Client: The target is a dinitrogenase iron-molybdenum cofactor biosynthesis domain-containing protein from Gammaproteobacteria, possibly a single domain of it.

Target sequence: MQVIKEIDDSKMLKIAFATSDRKTVNQHFGSARSFTIYGITESEAHLLMVSEFEDLKQDGNEDKLVIKIELLKDCVAVFCRACGASAVRQLMARNIHPVKVTDGPDDIDTIIHSLQQELKDSPAGWLGKAVKQMQREQQPDRLDFMAEETWDE

Starting minibinder: SIVEILEDIIDYLYAQLRKMILKFNKFMDYFKKNIIDPEKSGKKKKLLKKIYKIIQKTMDEKFKTLHEGITKLAKFAKKLKKEEKAANQ

Predicted structure:
């Protein structure tokens, strides 16, 4: 059963997990039939969506990837066992960070707890960038417009 | 601190990778729409589509390799940050 949104998730980081059991990151991105999306803060974690991908009538690998990536459109990261090169390109283009789970913990609750500890301490990498981007999106349009000249060269 | 410098470098490298990807996507879209799609010769069009696939596959593998390299650097930075925190305990 999906969690029905009844809270304001606009200030939550949205993180997707390629999972068939809603407990472990056990799916490769390209072949995953399901994604579980959580909204997290330093102290809260809420299941926002369970998206199932059915490949009946699916033609072409690129169409499947586009559909999957559209399902993740508001996510800052997706945890998966592996991520093919085309998926890496398309996810990065949308500013969704693919995180490969290899030798570390693959338990979703454990991963969320680890992310929450990093948020409380000093978020860095893709997590730090996601926090900064969320803060900029909540600023006045004038300031956000100036920050959108982002690369300064 | 060295950790802070390294974190800034990692952020810069990820941003540059995304920038390269966006420019590449624009080029491939231009190639498809302005070179492949209008081509009237069926034989030439098939060759252009093959070239498109080769370029796409080649560049996708390079983007993945770069992403993996930056991610390894990020894991190293996280390890150093942990060691720095432990040393200050």
């Amino acid at each position: 059963m999906q969690v029905i949104k009844e809270i304001d998730d606009s200030k939550m980081l949205k993180i997707a997990f390629a999972t068939s059991d809603r407990k472990t990151v056990n799916q490769h991105f390209g072949s995953a039939r399901s994604f579980t999306i959580y909204g997290i803060t330093e102290s809260e974690a809420h299941l926002l969506m369970v998206s199932e991908f059915e490949d009946l009538k699916q033609d072409g690998n690129e169409d499947k990837l586009v559909i999957k990536i559209e399902l993740l459109k508001d996510c800052v990261a997706v945890f998966c066992r592996a991520c093919g090169a085309s998926a890496v390109r398309q996810l990065m283009a949308r500013n969704i960070h693919p995180v490969k789970v290899t030798d570390g913990p693959d338990d979703i609750d454990t991963i969320i707890h680890s992310l929450q500890q990093e948020l409380k301490d000093s978020p860095a990498g893709w997590l730090g960038k996601a926090v900064k981007q969320m803060q900029r999106e909540q600023q006045p349009d004038r300031l956000d417009f100036m920050a959108e000249e982002t690369w300064d060269e | 601190s060295i950790v802070e410098i390294l974190e800034d470098i990692i952020d810069y490298l990820y941003a540059q990778l995304r920038k390269m990807i966006l420019k590449f996507n624009k080029f491939m879209d231009y190639f498809k729409k302005n070179i492949i799609d209008p081509e009237k010769s069926g034989k030439k069009k098939k060759l252009l589509k093959k070239i498109y696939k080769i370029i796409q596959k080649t560049m996708d593998e390079k983007f993945k390799t770069l992403h993996e390299g930056i991610t390894k650097l990020a894991k190293f930075a996280k390890k150093l940050k942990k060691e720095e925190k432990a040393a200050n305990q």

How does the binder sit?

Consultant: Every structure and binding outcome here is computed, with nothing measured. Two binder helices lie against a target helix bearing A85, V88, R89, M92 and A93. From the binder's first helix, R18, I21, L22, F24 and N25 meet the stretch from R89 to N95, while Y14 touches the target's H97. From the second, D60, F63, K64 and H67 cover the target's C83, A85, V88, R89, M92, H97 and P98. Farther along, the binder's K78, K81 and K85 make polar contacts with the target's E118, S122 and D121.

Client: Is changing the binder with I21→Y and D60→Q bad news for binding?

Consultant: Yes, predicted binding suffers badly. I21 nestles against the target's R89, M92 and A93, and D60 forms a salt bridge with R89. Tyrosine adds bulk and glutamine removes the charge, so either could be responsible. The variant has no reliable pose from which to read new contacts.

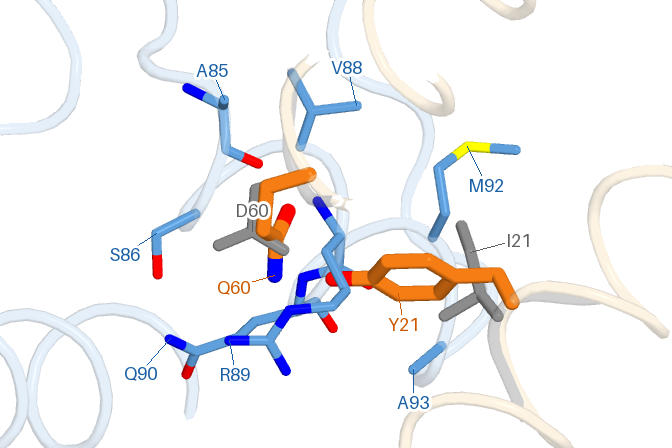
I21→Y and D60→Q overlaid on the earlier pose near the target's A85, R89, M92 and A93, with old side chains gray, new ones orange and target residues blue. Here and below, any dashes link polar atoms that lie close in one sampled model; the text follows the consensus of the predictions, so the two can differ.

Client: Does I21→H alone raise, lower or preserve binding?

Consultant: It lowers predicted binding sharply, and the binder's placement becomes uncertain. Histidine puts a flat, polar ring where a branched hydrocarbon meets the target's M92, A93 and the stem of R89. I infer that it suits neither the shape nor the greasy character of that spot.

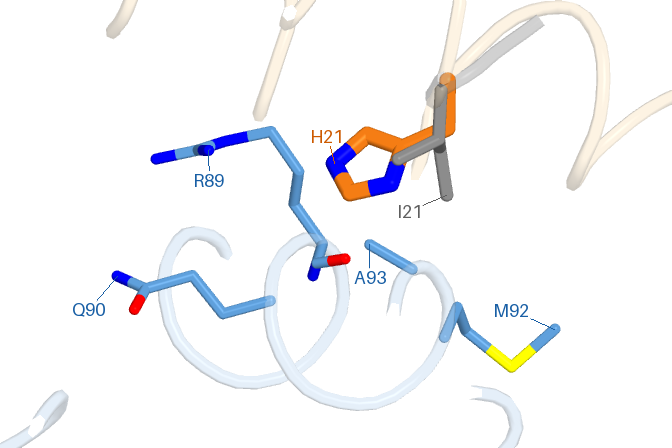
I21→H overlaid on the earlier pose, beside the target's R89, M92 and A93.

Client: How would D60→E with K64→P alter engagement with the target?

Consultant: They weaken modelled engagement greatly, leaving no trustworthy pose. Glutamate keeps the charge that pairs with the target's R89 but holds it farther out. Proline cannot reproduce K64's hydrogen bond to the target's C83 backbone, and it tends to disrupt helices. That makes it a natural suspect, though the pair doesn't separate the effects.

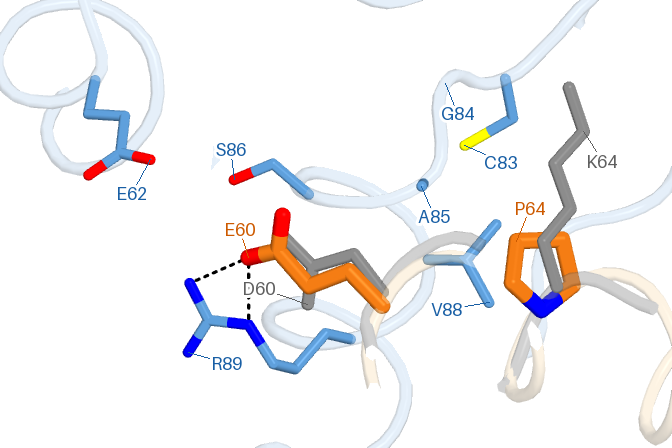
D60→E and K64→P with the target's C83, A85, V88 and R89.

Client: Would L22→I with N25→L be a gain or a loss?

Consultant: A large predicted loss. L22 rests against the target's A93, whereas isoleucine finds no lasting contact. N25 hydrogen-bonds to the target's R89, but leucine has no polar group and only grazes R89 and A93. The binder's Q56 comes up against R89, apparently without compensating.

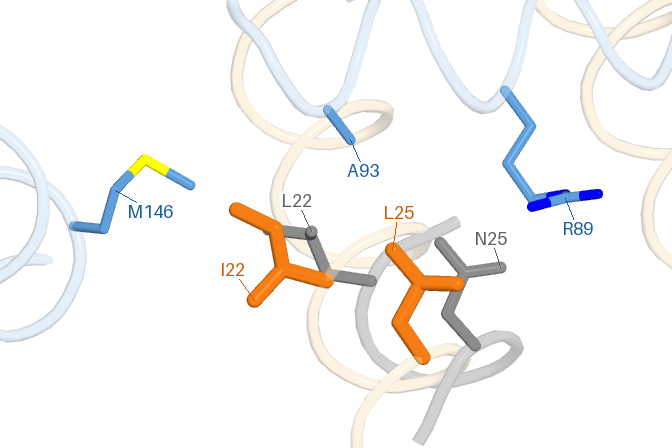
L22→I and N25→L near the target's R89 and A93.

Client: Are Y14→M and K64→L bad news?

Consultant: No, good news: predicted binding rises, and this variant becomes the working design. M14 keeps the tyrosine's contact with the target's H97 and also reaches M92. L64 gives up the hydrogen bond to the target's C83 backbone, but stays against A85 and adds V88. Both plausibly extend nonpolar packing, although I can't credit either individually.

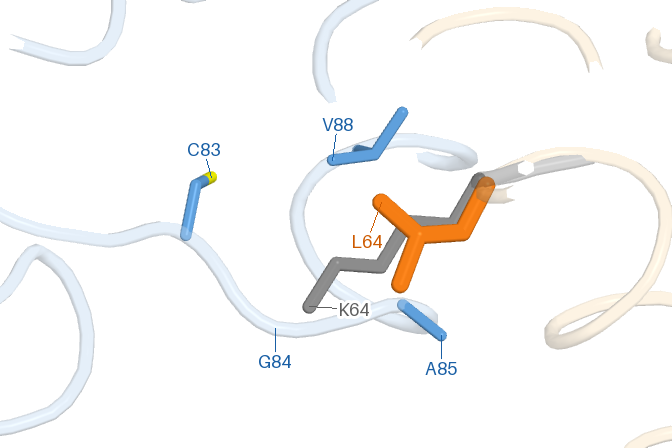
K64→L beside the target's C83, A85 and V88.

Client: Does Y12→F raise, lower or preserve binding?

Consultant: It roughly preserves predicted binding. Neither ring makes sustained contact with the target, so removing the hydroxyl probably matters little to the interface. The working design keeps Y12.

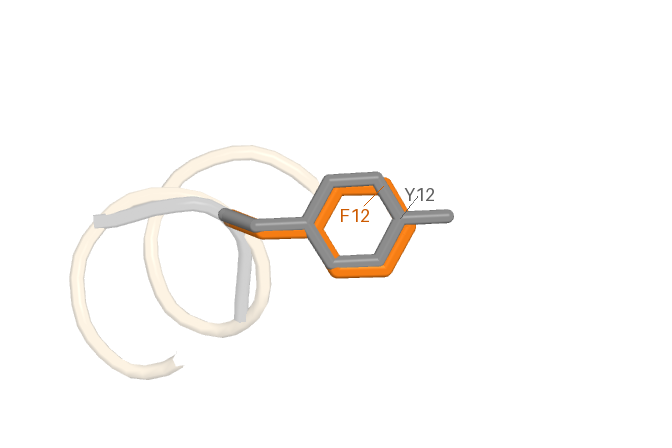
Y12→F, with no target residue close enough to be drawn.

Client: What would Q56→Y with D60→S do to engagement?

Consultant: Predicted engagement weakens severely, with no dependable placement of the binder. Q56 only brushes the target's E62 and R89, while D60 lies against A85 and pairs with R89. Serine cannot form that salt bridge, which may explain the result, but the bulky tyrosine could also interfere.

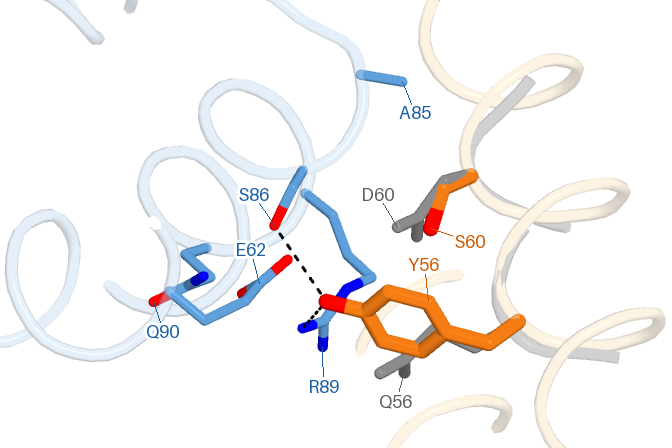
Q56→Y and D60→S near the target's E62, A85 and R89.

Client: Are A15→Q and F63→E a gain or a loss?

Consultant: A heavy loss in the prediction, and the pose is unresolved. A15 hardly meets the target's K129, whereas F63 lies against R89. Glutamate might seem a good partner for arginine, but it removes a broad aromatic surface that can support that side chain. This is only a possible reason, since position 15 also grows.

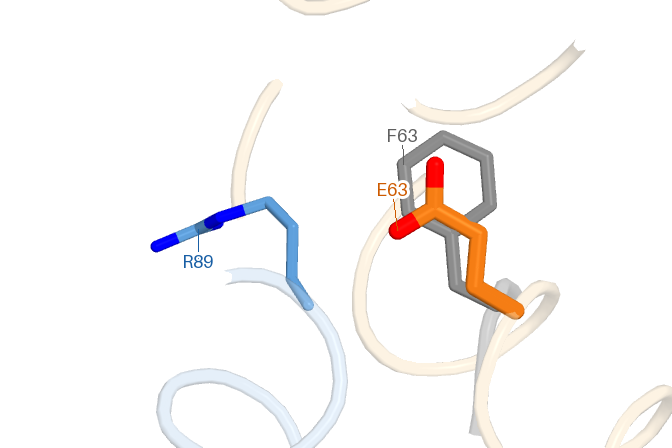
F63→E beside the target's R89.

Client: Is R18→N bad news for binding?

Consultant: Yes, predicted binding falls a long way. R18 hydrogen-bonds to the backbone of the target's M92 and A93 and lies along M92 and N95. Asparagine retains only the bond to M92. Arginine's length and multiple hydrogen-bond donors appear well suited to the exposed carbonyls at the end of this target helix.

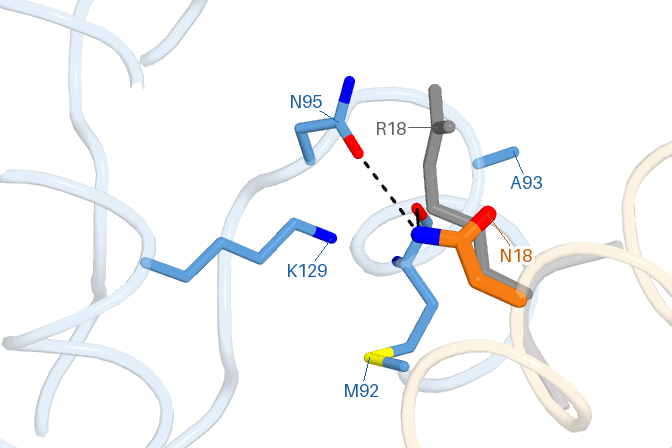
R18→N with the target's M92, A93 and N95.

Client: Do I21→E and D60→Y raise, lower or preserve binding?

Consultant: They lower expected binding drastically, and no convincing pose emerges. Glutamate brings charge to the largely nonpolar site by the target's M92 and A93, while tyrosine replaces R89's compact acidic partner with a large ring. Putting an acid elsewhere near R89 doesn't rescue this combination.

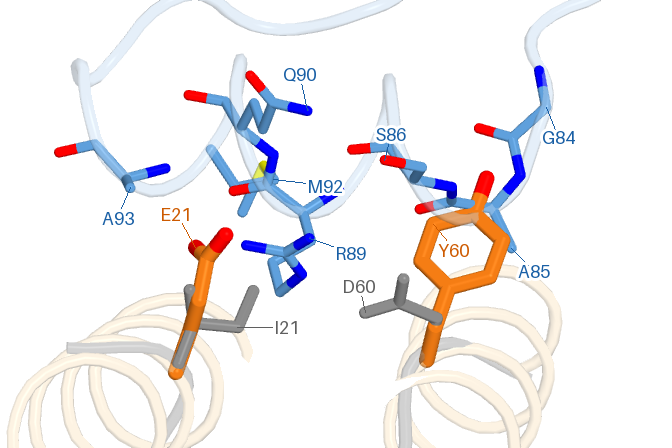
I21→E and D60→Y overlaid on the earlier pose, near the target's A85, R89, M92 and A93.

Client: How would I21→L affect engagement?

Consultant: It weakens modelled engagement greatly. Leucine still meets the target's R89 and M92 but loses A93. It matches isoleucine in size and is similarly greasy, differing in where it branches, so I infer that this site depends on precise shape.

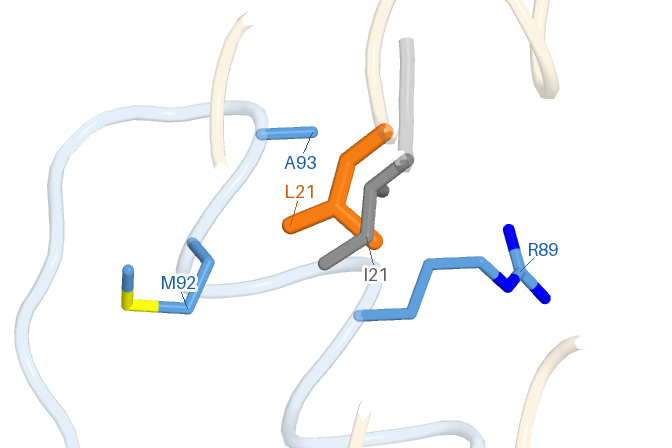
I21→L against the target's R89, M92 and A93.

Client: Would D11→S with L22→M be a gain or a loss?

Consultant: A predicted loss. D11 has only glancing contact with the target's G125 and K129, and serine loses that. Methionine maintains leucine's contact with the target's A93. A weaker attraction to K129 or a more flexible side chain at 22 might contribute, but the contacts don't settle it.

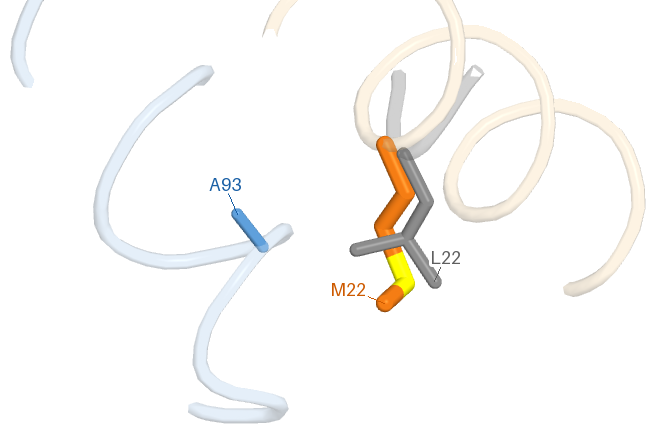
L22→M next to the target's A93.

Client: Are L22→A and F24→N bad news?

Consultant: Yes, predicted binding suffers greatly. Alanine no longer reaches the target's A93, and asparagine only skims R89, where F24 makes firm contact. The effects spread: the binder's N25 loses its hydrogen bond to R89, R18 trades its bond to A93 for one to N95, and M14 shifts from M92 to G125. The binder's L17 picks up M92, but the smaller side chains seem to let the first helix settle less favorably.

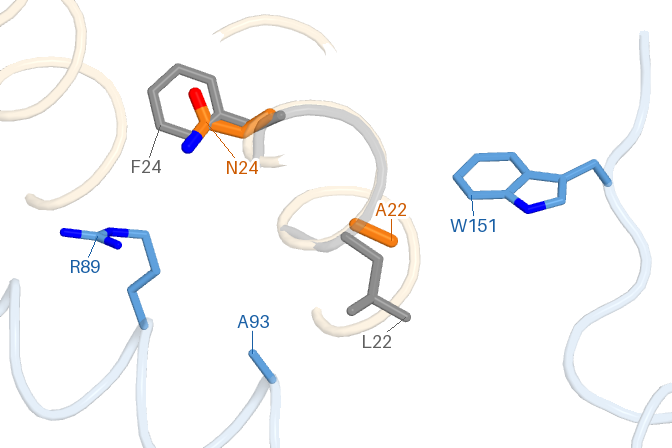
L22→A and F24→N near the target's R89, A93 and W151.

Client: Do I21→F and F63→D raise, lower or preserve binding?

Consultant: They lower predicted binding steeply, with no credible pose. Phenylalanine is nonpolar but may be too bulky for isoleucine's place by the target's M92 and A93. Aspartate removes the ring that lies against R89. Both fit earlier patterns, though their shares of the loss are unknown.

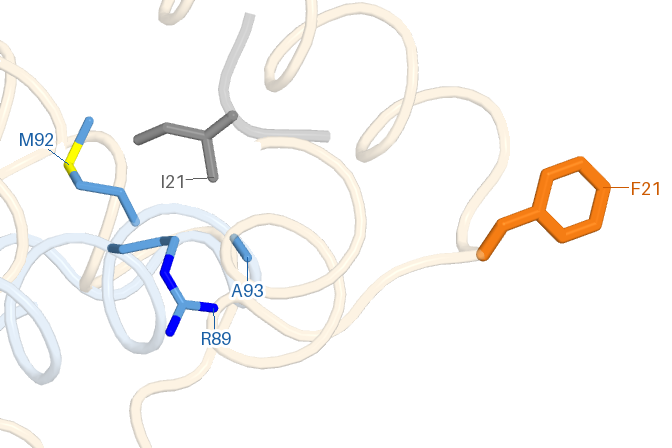
I21→F overlaid on the earlier pose, by the target's R89, M92 and A93.

Client: How would H67→F alter engagement?

Consultant: It strengthens predicted engagement, and the change joins the working design. Phenylalanine meets the same target residues as histidine: V88, M92, H97 and P98. That patch is mostly nonpolar, so a slightly larger, all-carbon ring probably suits it better. The gain comes even though the binder's M14 loses contact with M92.

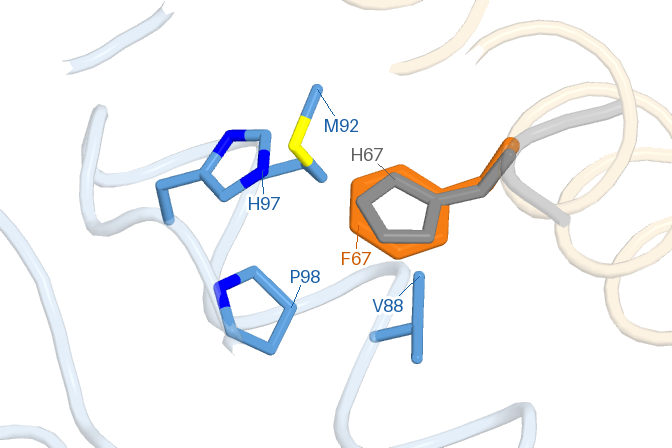
H67→F among the target's V88, M92, H97 and P98.

Client: Is K75→N a gain or a loss?

Consultant: Neither, as predicted binding stays about level. K75 is only marginally in touch with the target's T102 and D103, and asparagine has no persistent contact. That edge seems to contribute little, and K75 stays.

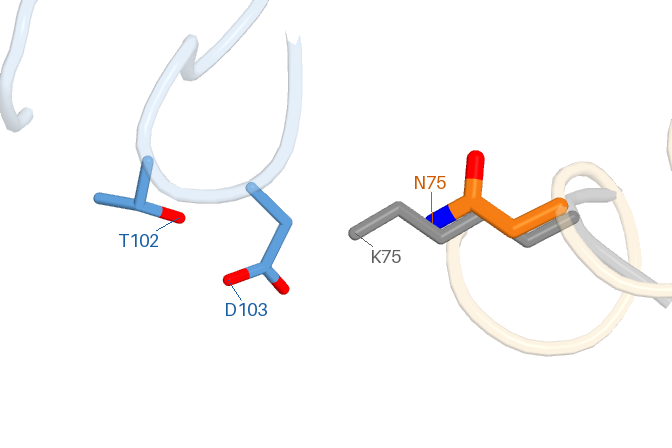
K75→N near the target's T102 and D103.

Client: Is Q56→E bad news for binding?

Consultant: No, it's essentially neutral news in the prediction. In the working design, Q56 now hydrogen-bonds to the target's R89. Glutamate makes this a salt bridge but also brings negative charge close to the target's E62. The attraction and repulsion may offset each other, and Q56 is retained.

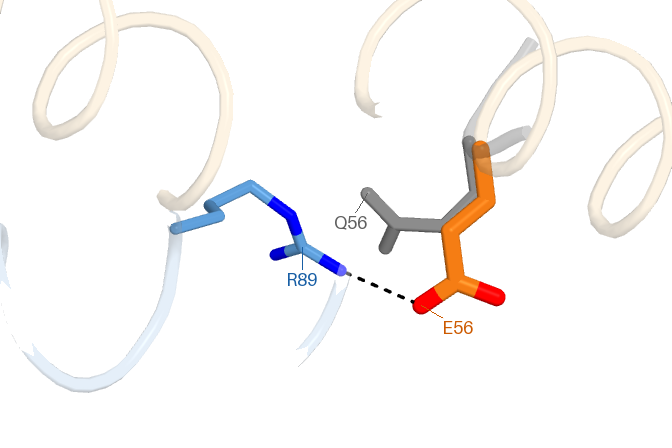
Q56→E beside the target's R89.

Client: Which design comes out best overall?

Consultant: The one carrying Y14→M, K64→L and H67→F. Its predicted binding is far better than the starting design's, and its interface is modelled with confidence.

Final sequence: SIVEILEDIIDYLMAQLRKMILKFNKFMDYFKKNIIDPEKSGKKKKLLKKIYKIIQKTMDEKFLTLFEGITKLAKFAKKLKKEEKAANQ

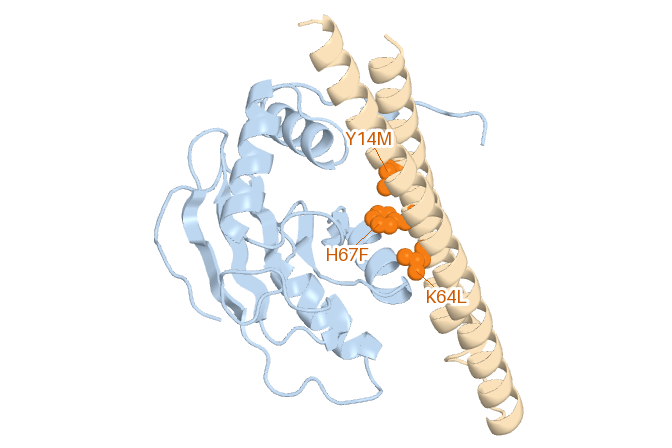
The final complex, with the target pale blue, the binder pale orange and the side chains that differ from the start as orange spheres.

Client: So what does this target want from a binder?

Consultant: The predictions favor a close fit around the target helix from A85 to A93. Isoleucine at binder position 21 beats even leucine, and arginine at 18 supplies the backbone hydrogen bonds at the helix's end. The target's R89 is best served by the existing mix of aromatic F24 and F63, polar N25 and acidic D60, with L22 against neighboring A93. The evidence for those residues comes from paired changes, so their individual importance is less certain.

The gains come from nonpolar side chains facing the target's A85, V88, M92, H97 and P98: phenylalanine at binder position 67, and methionine at 14 together with leucine at 64. Binder positions 12, 56 and 75 tolerate the lone changes tried, without benefit. The predictions argue against reshaping 21 or shortening 18 and, more tentatively, against trading the rings beside R89 for polar groups, replacing D60 or putting proline in the second helix.